Nanobody substitutions at the surface of a Trm112 family protein

The target was a Trm112 family protein from Candidatus Nitrosotenuis sp., possibly a single domain of it. Its site combined loops and short helical stretches, with hydrophobic side chains bordered by charged ones.

Target sequence: MNKKMMDMLVCPIDKHFPLELIEIKSKQDIVMEGALFCVKCARFYPIIEEIPIMLPDELRDKKQDMDFLKNNKNTLPQKIIKDAKPWHL

Starting nanobody: QVQLVESGGGLVQAGGSLRLSCAASGFTRYAIVMGWYRQAPGKEREFVAAINLRSGSTYYADSVKGRFTISRDNAKNTVYLQMNSLKPEDTAVYYCAVYGVVLPDNPGDYAYWGQGTQVTVSS

Co-folded model of the target and the binder:
């Protein structure tokens, strides 16, 4: 994900702007792995292989999302790991 | 610019089959999910089926589960909806959709829609 996209990304559920960016792995302007967080509804959206996963809840892949949280539990903020929607650890 | 073209709709008798196709052009690498929605007259648009383009996972509405199958070609530019054991209540306009991050006209609108193809199931 190019960081310039942060100027255009809103929460797909409630349209909240701006989203919070959490970088796990980046190379200059490109976030390769990370998370987007909506402070209004407490939803997180993974960034996997440079792709922000901006999906409504019914199209989310729960196994992929739970694996993402498990693999990054030591680097992601507790508000995502423990309390985020649509699911958390 | 993303463009979606649906085909394969038509008139069929109950118990029959149709195969819908959705061809995507201008498709970005940010596309995550492709799927099908339908809208009958006087009703809201409802989810039918979707496929995750990265994982290959498939999703179905309960009303079509076991009768419809979503698939994609190896080139990942086309998705298909195989509709078997069709019922009159399956009569609707079927819309292809793609979900992904593109520069949309409307902020937060991460879905792009085709023009739709009519499916009519007679008794």
């Amino acid at each position: 994900m190019n960081k310039k996209m942060m100027d255009m990304l809103v929460c797909p559920i409630d349209k909240h702007f701006p989203l919070e960016l959490i970088e796990i792995k980046s190379k200059q302007d490109i976030v390769m792995e990370g998370a987007l967080f909506c402070v209004k509804c407490a939803r997180f959206y993974p960034i996997i292989e440079e792709i922000p996963i901006m999906l409504p809840d019914e199209l989310r892949d729960k196994k992929q999302d739970m694996d993402f949280l498990k693999n990054n539990k030591n680097t992601l903020p507790q508000k995502i790991i423990k309390d985020a929607k649509p699911w958390h650890l | 610019q993303v463009q979606l073209v649906e085909s394969g709709g038509g008139l069929v008798q109950a118990g029959g089959s149709l195969r819908l196709s959705c061809a995507a052009s201008g498709f970005t690498r940010y596309a995550i999910v492709m799927g099908w929605y339908r809208q009958a007259p006087g009703k809201e648009r409802e989810f039918v089926a979707a496929i995750n383009l990265r994982s290959g996972s498939t999703y179905y509405a309960d009303s079509v589960k076991g009768r419809f199958t979503i698939s994609r070609d190896n080139a990942k530019n086309t998705v298909y909806l195989q509709m078997n054991s069709l019922k009159p209540e399956d009569t609707a306009v079927y819309y292809c959709a793609v979900y992904g991050v593109v520069l949309p006209d409307n902020p937060g609108d991460y879905a792009y829609w085709g023009q739709g193809t009519q499916v009519t199931v007679s008794s």

Residues are numbered sequentially along each chain, without an antibody numbering scheme. All structures and outcomes were computed rather than measured, so every effect on binding is a prediction.

At the start, the binder's CDR1 lay against target Ile51, Ile53 and Leu55, and CDR2 hydrogen-bonded to target Asp61. Binder Arg29 and Arg54 formed salt bridges with target Glu50 and Glu49, respectively. CDR3 reached from target Met5 and Met8 across to Leu59. Each trial was compared with the baseline, the best design up to that point.

Trial 1. The Arg29Ser/Tyr110Pro variant's affinity was estimated to be far below the baseline's. No reliable binding arrangement emerged. Binder Arg29 had paired with target Glu50, while Tyr110 had packed against target Leu9, Pro12 and Met54 and hydrogen-bonded to the Val10 backbone. Serine lacks the charge, and proline lacks both the aromatic ring and a backbone NH, so either could have been responsible.

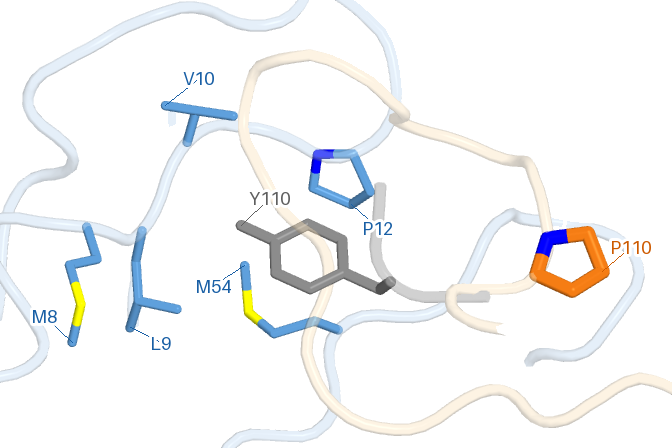
Tyr110Pro laid onto the earlier pose near target Leu9, Pro12 and Met54, with the old side chain gray, the new one orange and target residues blue. Dashes in these pictures mark polar contacts in a single prediction; the text follows the consensus of the predictions, so the two can differ.

Trial 2. For Ser55Thr/Val101Pro the prediction was better binding, and the variant became the baseline. Binder Thr55 kept the hydrogen bond to target Asp61 and added packing against Asp61 and Gln64, plausibly through its extra methyl group. Pro101 retained target Pro52 but let go of Met5, and binder Phe47 lost target Leu59. Proline may have stiffened CDR3, but the two contributions were not separated.

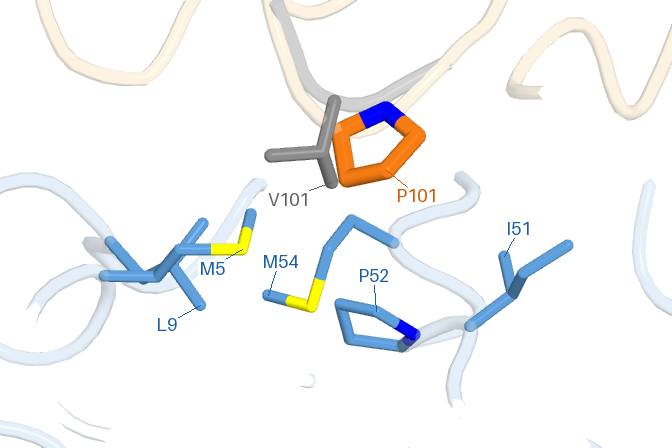
Val101Pro near target Met5, Pro52 and Met54.

Trial 3. The model estimated that Tyr110Asn diminished binding. Asparagine kept the hydrogen bond to the target's Val10 backbone and the contact with Pro12, but no longer covered Leu9 or Met54. Binder Phe47 and Tyr59 gained contacts with target Leu59, which apparently did not repay the loss of the ring's hydrophobic surface in this setting.

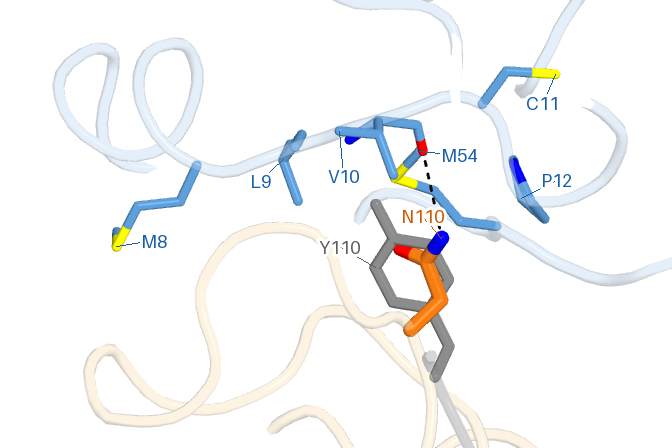
Tyr110Asn beside target Leu9, Val10, Pro12 and Met54.

Trial 4. Val33Asp/Arg54Glu/Thr55Arg was assessed next, and its predicted binding was far weaker than the baseline's. The model could not place it with confidence. Aspartate put a charge where binder Val33 had touched target Leu55 and Leu59, glutamate replaced the positive partner of target Glu49, and a long arginine replaced the compact Thr55 beside target Asp61. Any of these could have disrupted the fit.

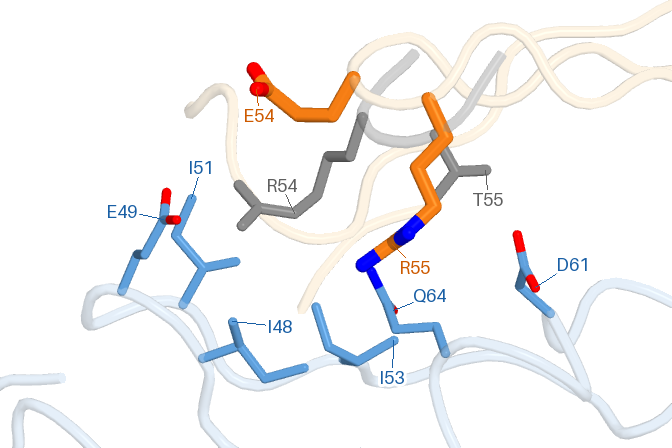
Thr55Arg and Arg54Glu laid onto the earlier pose near target Glu49, Asp61 and Gln64.

Trial 5. With Pro104Arg, the binder was expected to bind less tightly. The proline had made no stable contact, whereas Arg104 hydrogen-bonded to the backbones of target Asp7 and Met8 and packed against Met8 and Phe17. Binder Val102 also paired with the target's Val10 backbone. However, binder Tyr110 lost its hold on target Leu9 and Val10, and Ile32 lost target Ile51, suggesting that the new contacts displaced useful ones.

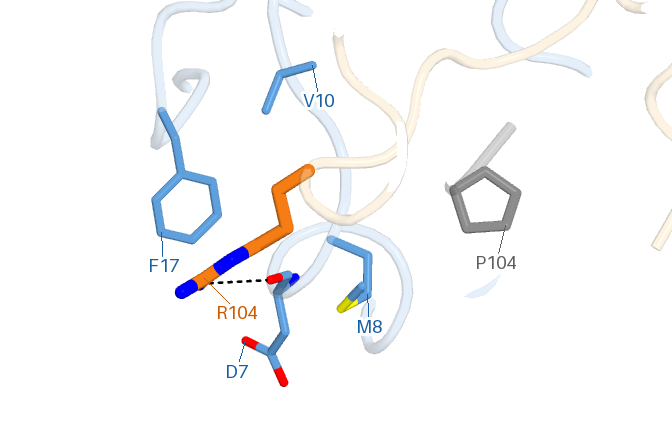
Pro104Arg near target Asp7, Met8 and Phe17, with the old binder laid onto the new pose.

Trial 6. The affinity of Ile32Lys/Asn52Lys/Arg54Ile was estimated to be much lower than the baseline's, and its position on the target was uncertain. Binder Ile32 had rested on target Ile51, Ile53 and Leu55, probably a poor environment for a charged lysine. Asn52 had only grazed target Asp61, and isoleucine at position 54 could not maintain the salt bridge with target Glu49.

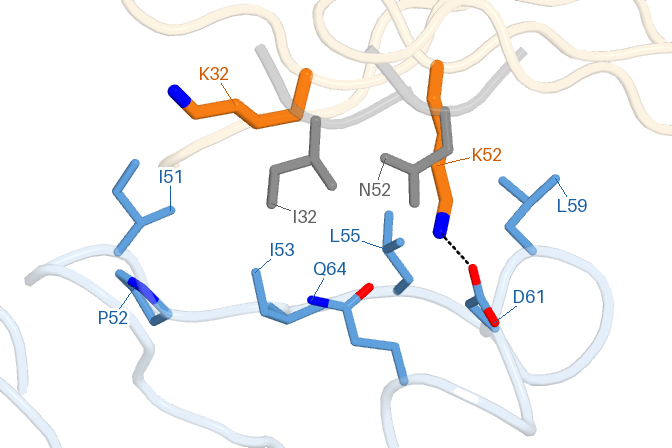
Ile32Lys and Asn52Lys near target Ile51, Ile53, Leu55 and Asp61.

Trial 7. For Val33Ala the prediction was worse binding. The binder's valine had packed against target Leu55 and Leu59, which alanine scarcely reached. A new hydrogen bond from binder Tyr37 to target Glu58 did not make up the difference. The likely lesson was that these leucines need more than a methyl group against them.

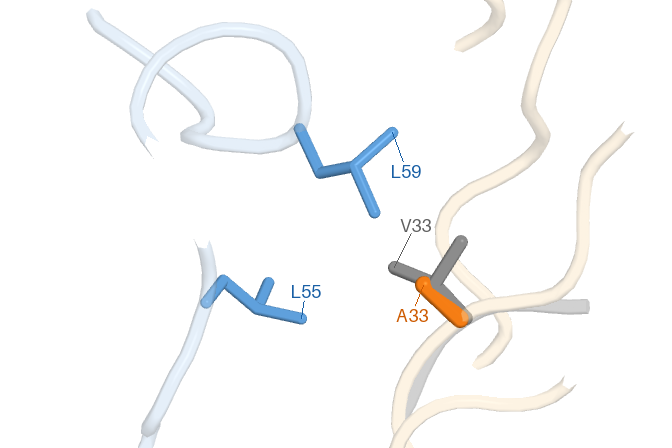
Val33Ala facing target Leu55 and Leu59.

Trial 8. The model estimated that Ser57Thr/Tyr110Asn weakened binding. Binder Thr57 preserved the hydrogen bond to target Asp61. Asn110, however, packed only against target Pro12, without the tyrosine's contacts to Leu9, Val10 and Met54. The resemblance to trial 3 pointed to position 110 as the probable cause.

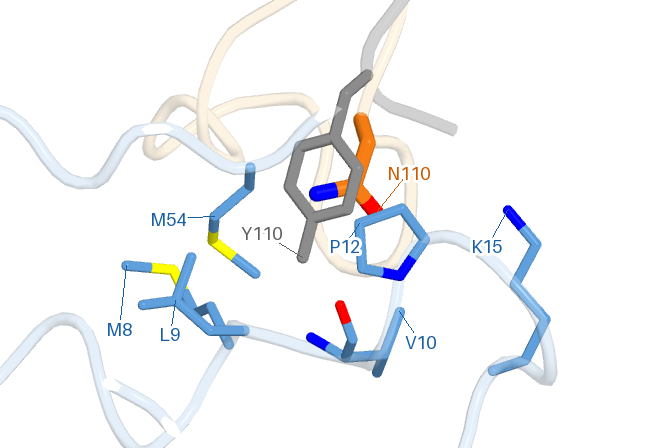
Tyr110Asn near target Leu9, Val10, Pro12 and Met54.

Trial 9. Ser57Thr alone was assessed, and its predicted binding was stronger than the baseline's, so it was carried forward. Both serine and threonine hydrogen-bonded to target Asp61. The gain appeared nearby, where binder Tyr59 formed a hydrogen bond to the target's Arg60 backbone. The branched threonine may have steadied this part of CDR2.

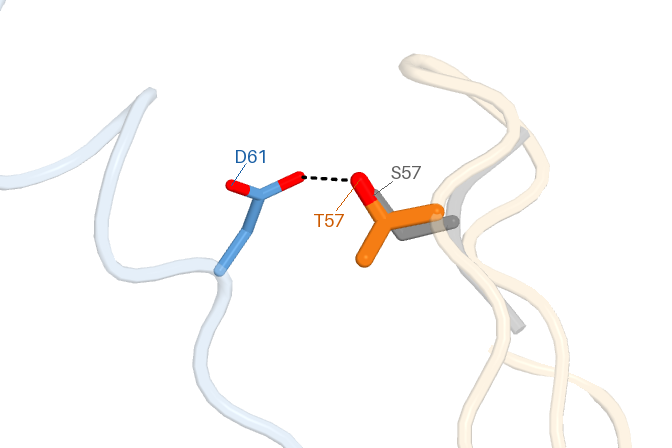
Ser57Thr beside target Asp61.

Trial 10. With Pro104Arg on this baseline, the binder was expected to bind far less tightly. Where proline had only brushed target Met8, arginine paired with its backbone and packed against Met8 and Phe17. Meanwhile binder Ile32, Thr55 and Tyr110 lost their packing on target Ile51, Gln64 and Leu9, respectively. The exchange resembled trial 5, though the contacts did not clearly explain the larger penalty.

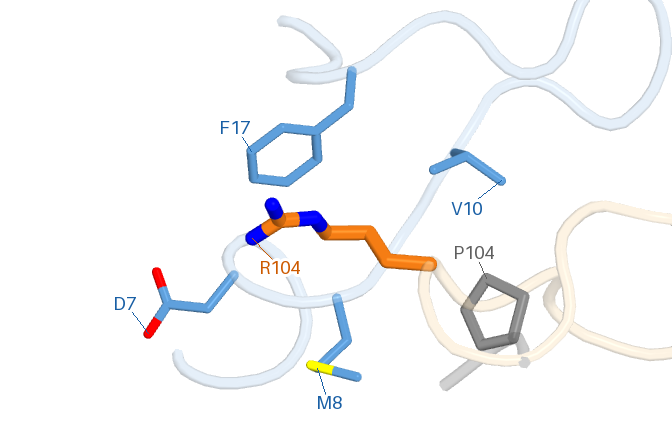
Pro104Arg near target Met8, Val10 and Phe17, with the old binder laid onto the new pose.

Trial 11. The Arg29Ser/Arg54Asn/Pro104Leu variant's affinity was estimated to fall far short of the baseline's. Modeling produced no trustworthy complex. The binder had lost the positive partners of both target Glu50 and Glu49, a plausible cause, while the effect of leucine near target Met8 could not be judged.

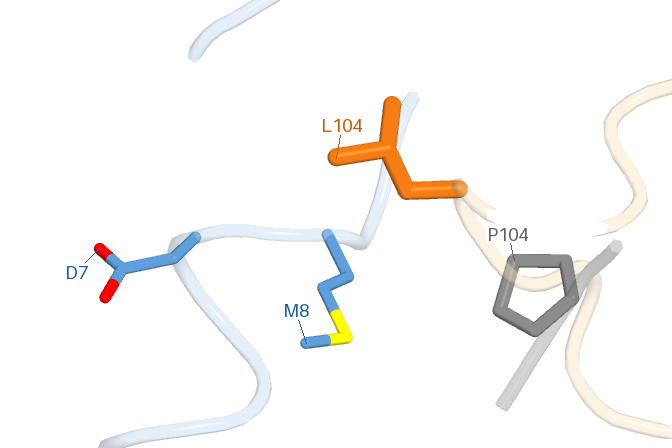
Pro104Leu laid onto the earlier pose near target Asp7 and Met8.

Trial 12. For Ile32Thr/Thr57Ser/Pro104Arg the prediction was far worse binding. The smaller binder Thr32 kept target Ile53 but gave up Ile51 and Leu55. Ser57 still bonded to target Asp61, although it reversed the gainful substitution of trial 9. Arg104 again engaged target Asp7, Met8 and Phe17, and binder Tyr110 again lost target Leu9 and Val10.

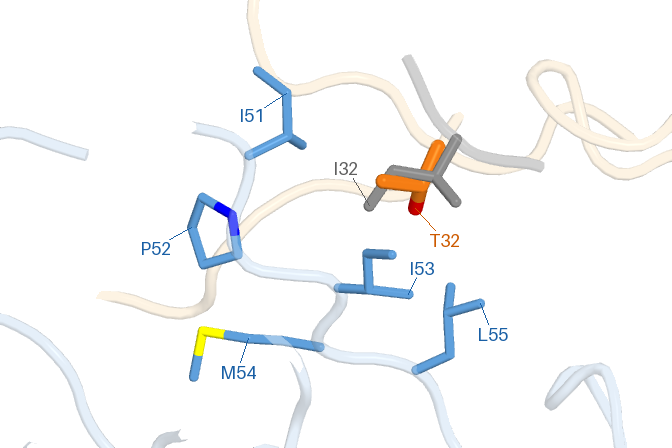
Ile32Thr near target Ile51, Ile53 and Leu55.

Trial 13. The model estimated that Val102Ala/Tyr110Asn greatly diminished binding. Binder Val102 had lacked a lasting contact, and alanine only skimmed target Met8, Leu9 and Val10. Asn110 made marginal contact with target Pro12 and Met54. Although binder Asp109 gained a salt bridge with target Lys15, nothing appeared to replace the tyrosine's packing.

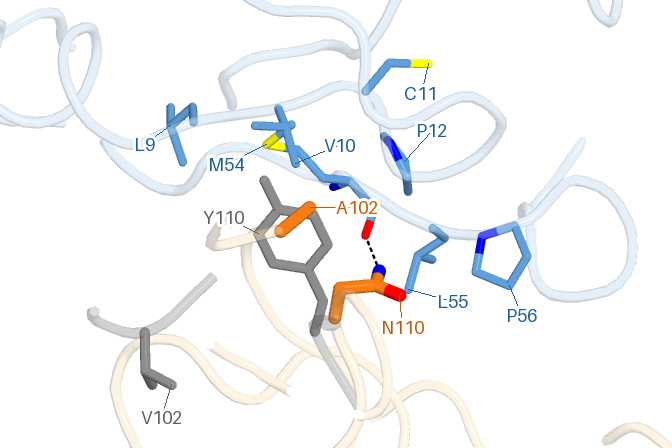
Tyr110Asn and Val102Ala near target Leu9, Val10, Pro12 and Met54.

Trial 14. Val33Leu/Ala50Met/Arg54Asn was assessed, and its predicted binding was much weaker than the baseline's. Binder Leu33 touched the same target leucines as valine had. Met50 found no consistent partner, where alanine had lightly touched target Leu59. Asn54 gave up the salt bridge with target Glu49, the most evident loss, though crowding by the larger side chains was also possible.

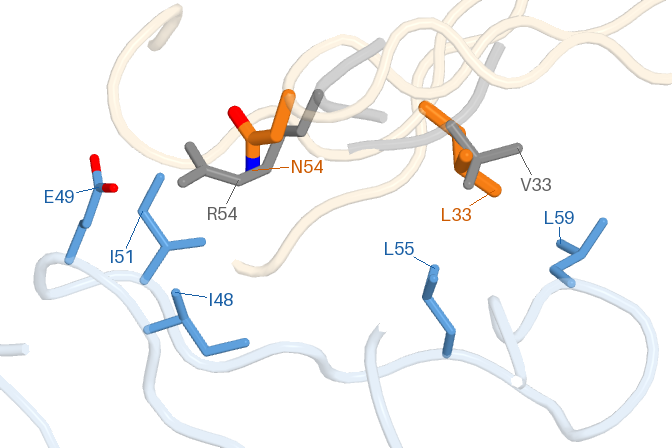
Val33Leu and Arg54Asn near target Glu49, Ile51, Leu55 and Leu59.

Trial 15. With Thr55Asp/Tyr110Phe, the binder was expected to bind much less tightly. No dependable pose was obtained. Aspartate replaced the binder's hydrogen-bonding partner for target Asp61 with a like charge, which probably repelled it. Phenylalanine kept the ring at position 110 but removed the hydroxyl, and its own effect remained unresolved.

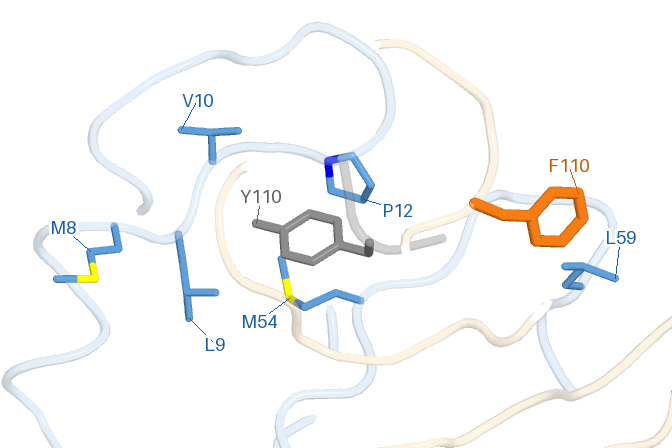
Tyr110Phe laid onto the earlier pose near target Leu9, Val10, Pro12 and Met54.

Trial 16. The affinity of Val102Ala/Pro104Arg was estimated to be lower than the baseline's. Binder Ala102 paired with the target's Val10 backbone and packed against Val10 and Pro12, while Arg104 engaged target Asp7, Met8 and Phe17. Alanine seemed to soften the penalty of trial 10, but binder Tyr110 still lost target Leu9 and Val10. This recurring loss suggested that Arg104 and Tyr110 favored different arrangements of CDR3.

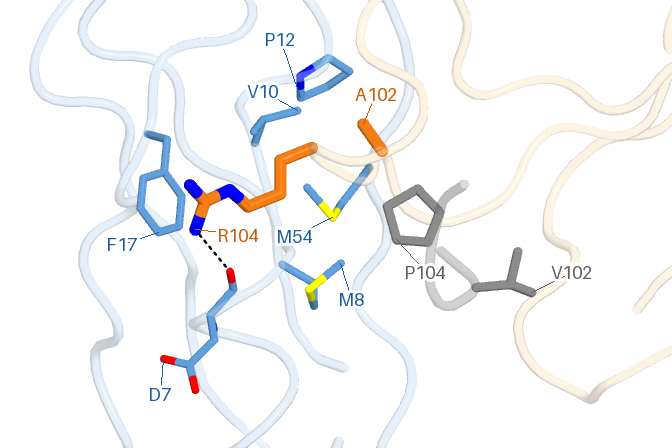
Val102Ala and Pro104Arg near target Met8, Val10, Pro12 and Phe17, with the old binder laid onto the new pose.

Trial 17. For Tyr59Leu/Pro101Gly/Leu103Tyr the prediction was far worse binding. The binder shifted on the target. Its new leucine packed against target Leu59 but lost the tyrosine's hydrogen bond to the Arg60 backbone. Gly101 kept only a faint contact with target Pro52, and Tyr103 lost the leucine's packing on target Met8. Glycine's flexibility may also have loosened CDR3.

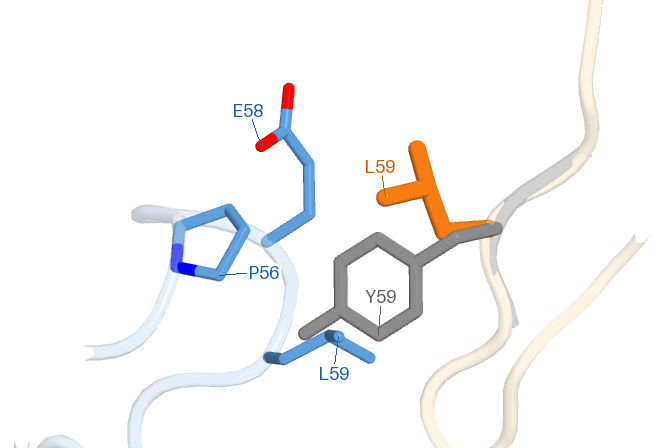
Tyr59Leu near target Pro56, Glu58 and Leu59, with the old binder laid onto the new pose.

Trial 18. The model estimated that Ile32Thr/Pro104Arg/Tyr110Asn boosted binding, and this variant became the baseline. Binder Thr32 packed only against target Ile53, and Arg104 engaged target Asp7, Met8 and Phe17 as before. Asn110 now hydrogen-bonded to target Lys15 and the Pro12 backbone, while binder Arg54 gained a hydrogen bond to target Gln64. Each substitution had previously appeared only in losing variants. A reasonable inference was that the smaller asparagine suited the CDR3 arrangement that came with Arg104, though the part played by Thr32 was not isolated.

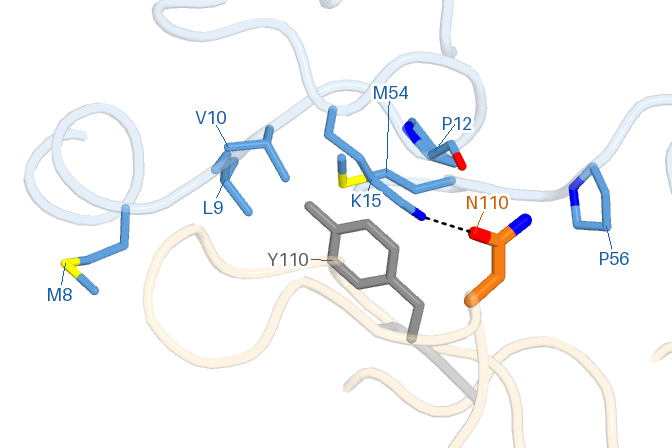
Tyr110Asn near target Val10, Pro12 and Lys15.

Trial 19. Arg29Asp/Tyr30Phe/Asp105Tyr was assessed, and its predicted binding was far weaker than the baseline's. Binder Phe30 preserved the packing on target Met5, Ile51 and Pro52. Asp29, however, broke the salt bridge with target Glu50, and Tyr105 lost the aspartate's contact with target Met8. Binder Pro107 and Asn110 also lost hydrogen bonds to target Lys15 and Pro12, so the damage probably involved both CDR1 and CDR3.

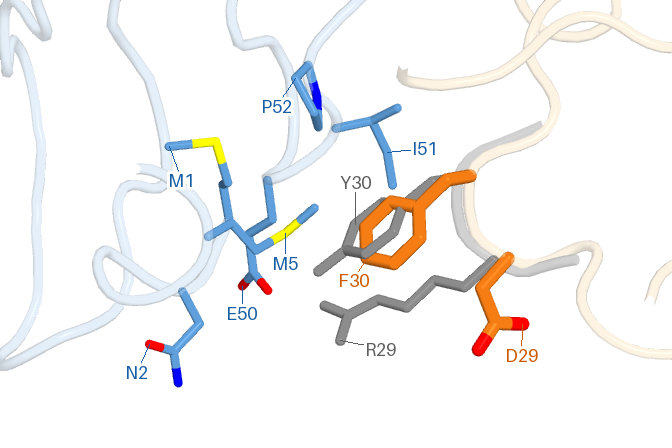
Tyr30Phe and Arg29Asp near target Met5, Glu50, Ile51 and Pro52.

The best design overall came from trial 18 and carried Ile32Thr/Ser55Thr/Ser57Thr/Val101Pro/Pro104Arg/Tyr110Asn. It was predicted to bind far better than the starting nanobody, with a confidently modeled interface.

Final sequence: QVQLVESGGGLVQAGGSLRLSCAASGFTRYATVMGWYRQAPGKEREFVAAINLRTGTTYYADSVKGRFTISRDNAKNTVYLQMNSLKPEDTAVYYCAVYGPVLRDNPGDNAYWGQGTQVTVSS

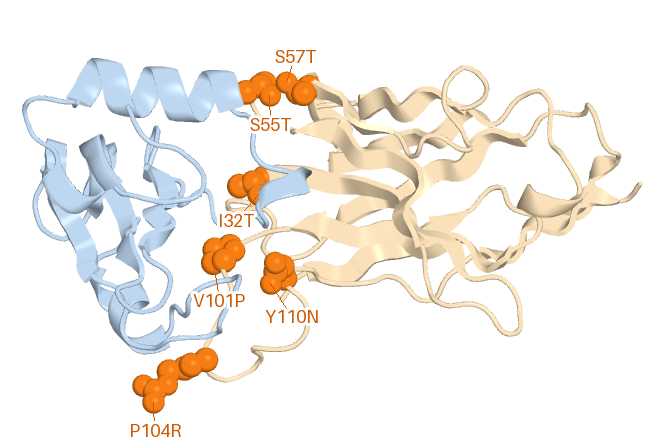
The final complex, with the target pale blue, the binder pale orange and side chains that differ from the start shown as orange spheres.

The predictions favored a hydrophobic center with matched polar edges. In the center, binder Tyr30 covered target Met5, Ile51 and Pro52, while Val33, Phe47 and Tyr99 covered the patch around target Leu55 and Leu59. Position 33 preferred valine to alanine, and position 32 could accept threonine in the right combination. At the acidic edge, the favored design had arginines at binder positions 29 and 54 for target Glu50 and Glu49, threonines at 55 and 57 for target Asp61, and Tyr59 for the neighboring target backbone.

In CDR3, the favored design had Pro101 against target Met5, Leu103 and Asp105 against Met8, and Val102 and Arg104 paired with the backbone of target Val10 and Met8. Position 110 preferred tyrosine while position 104 was proline, but asparagine served in the combination with Arg104 and Thr32.

The predictions argued against introducing Arg104 or Asn110 alone. They also disfavored removing the arginines that faced the target's glutamates, placing acids opposite its acidic residues, and putting charges on its hydrophobic center, although these last warnings rested on variants with several substitutions at once.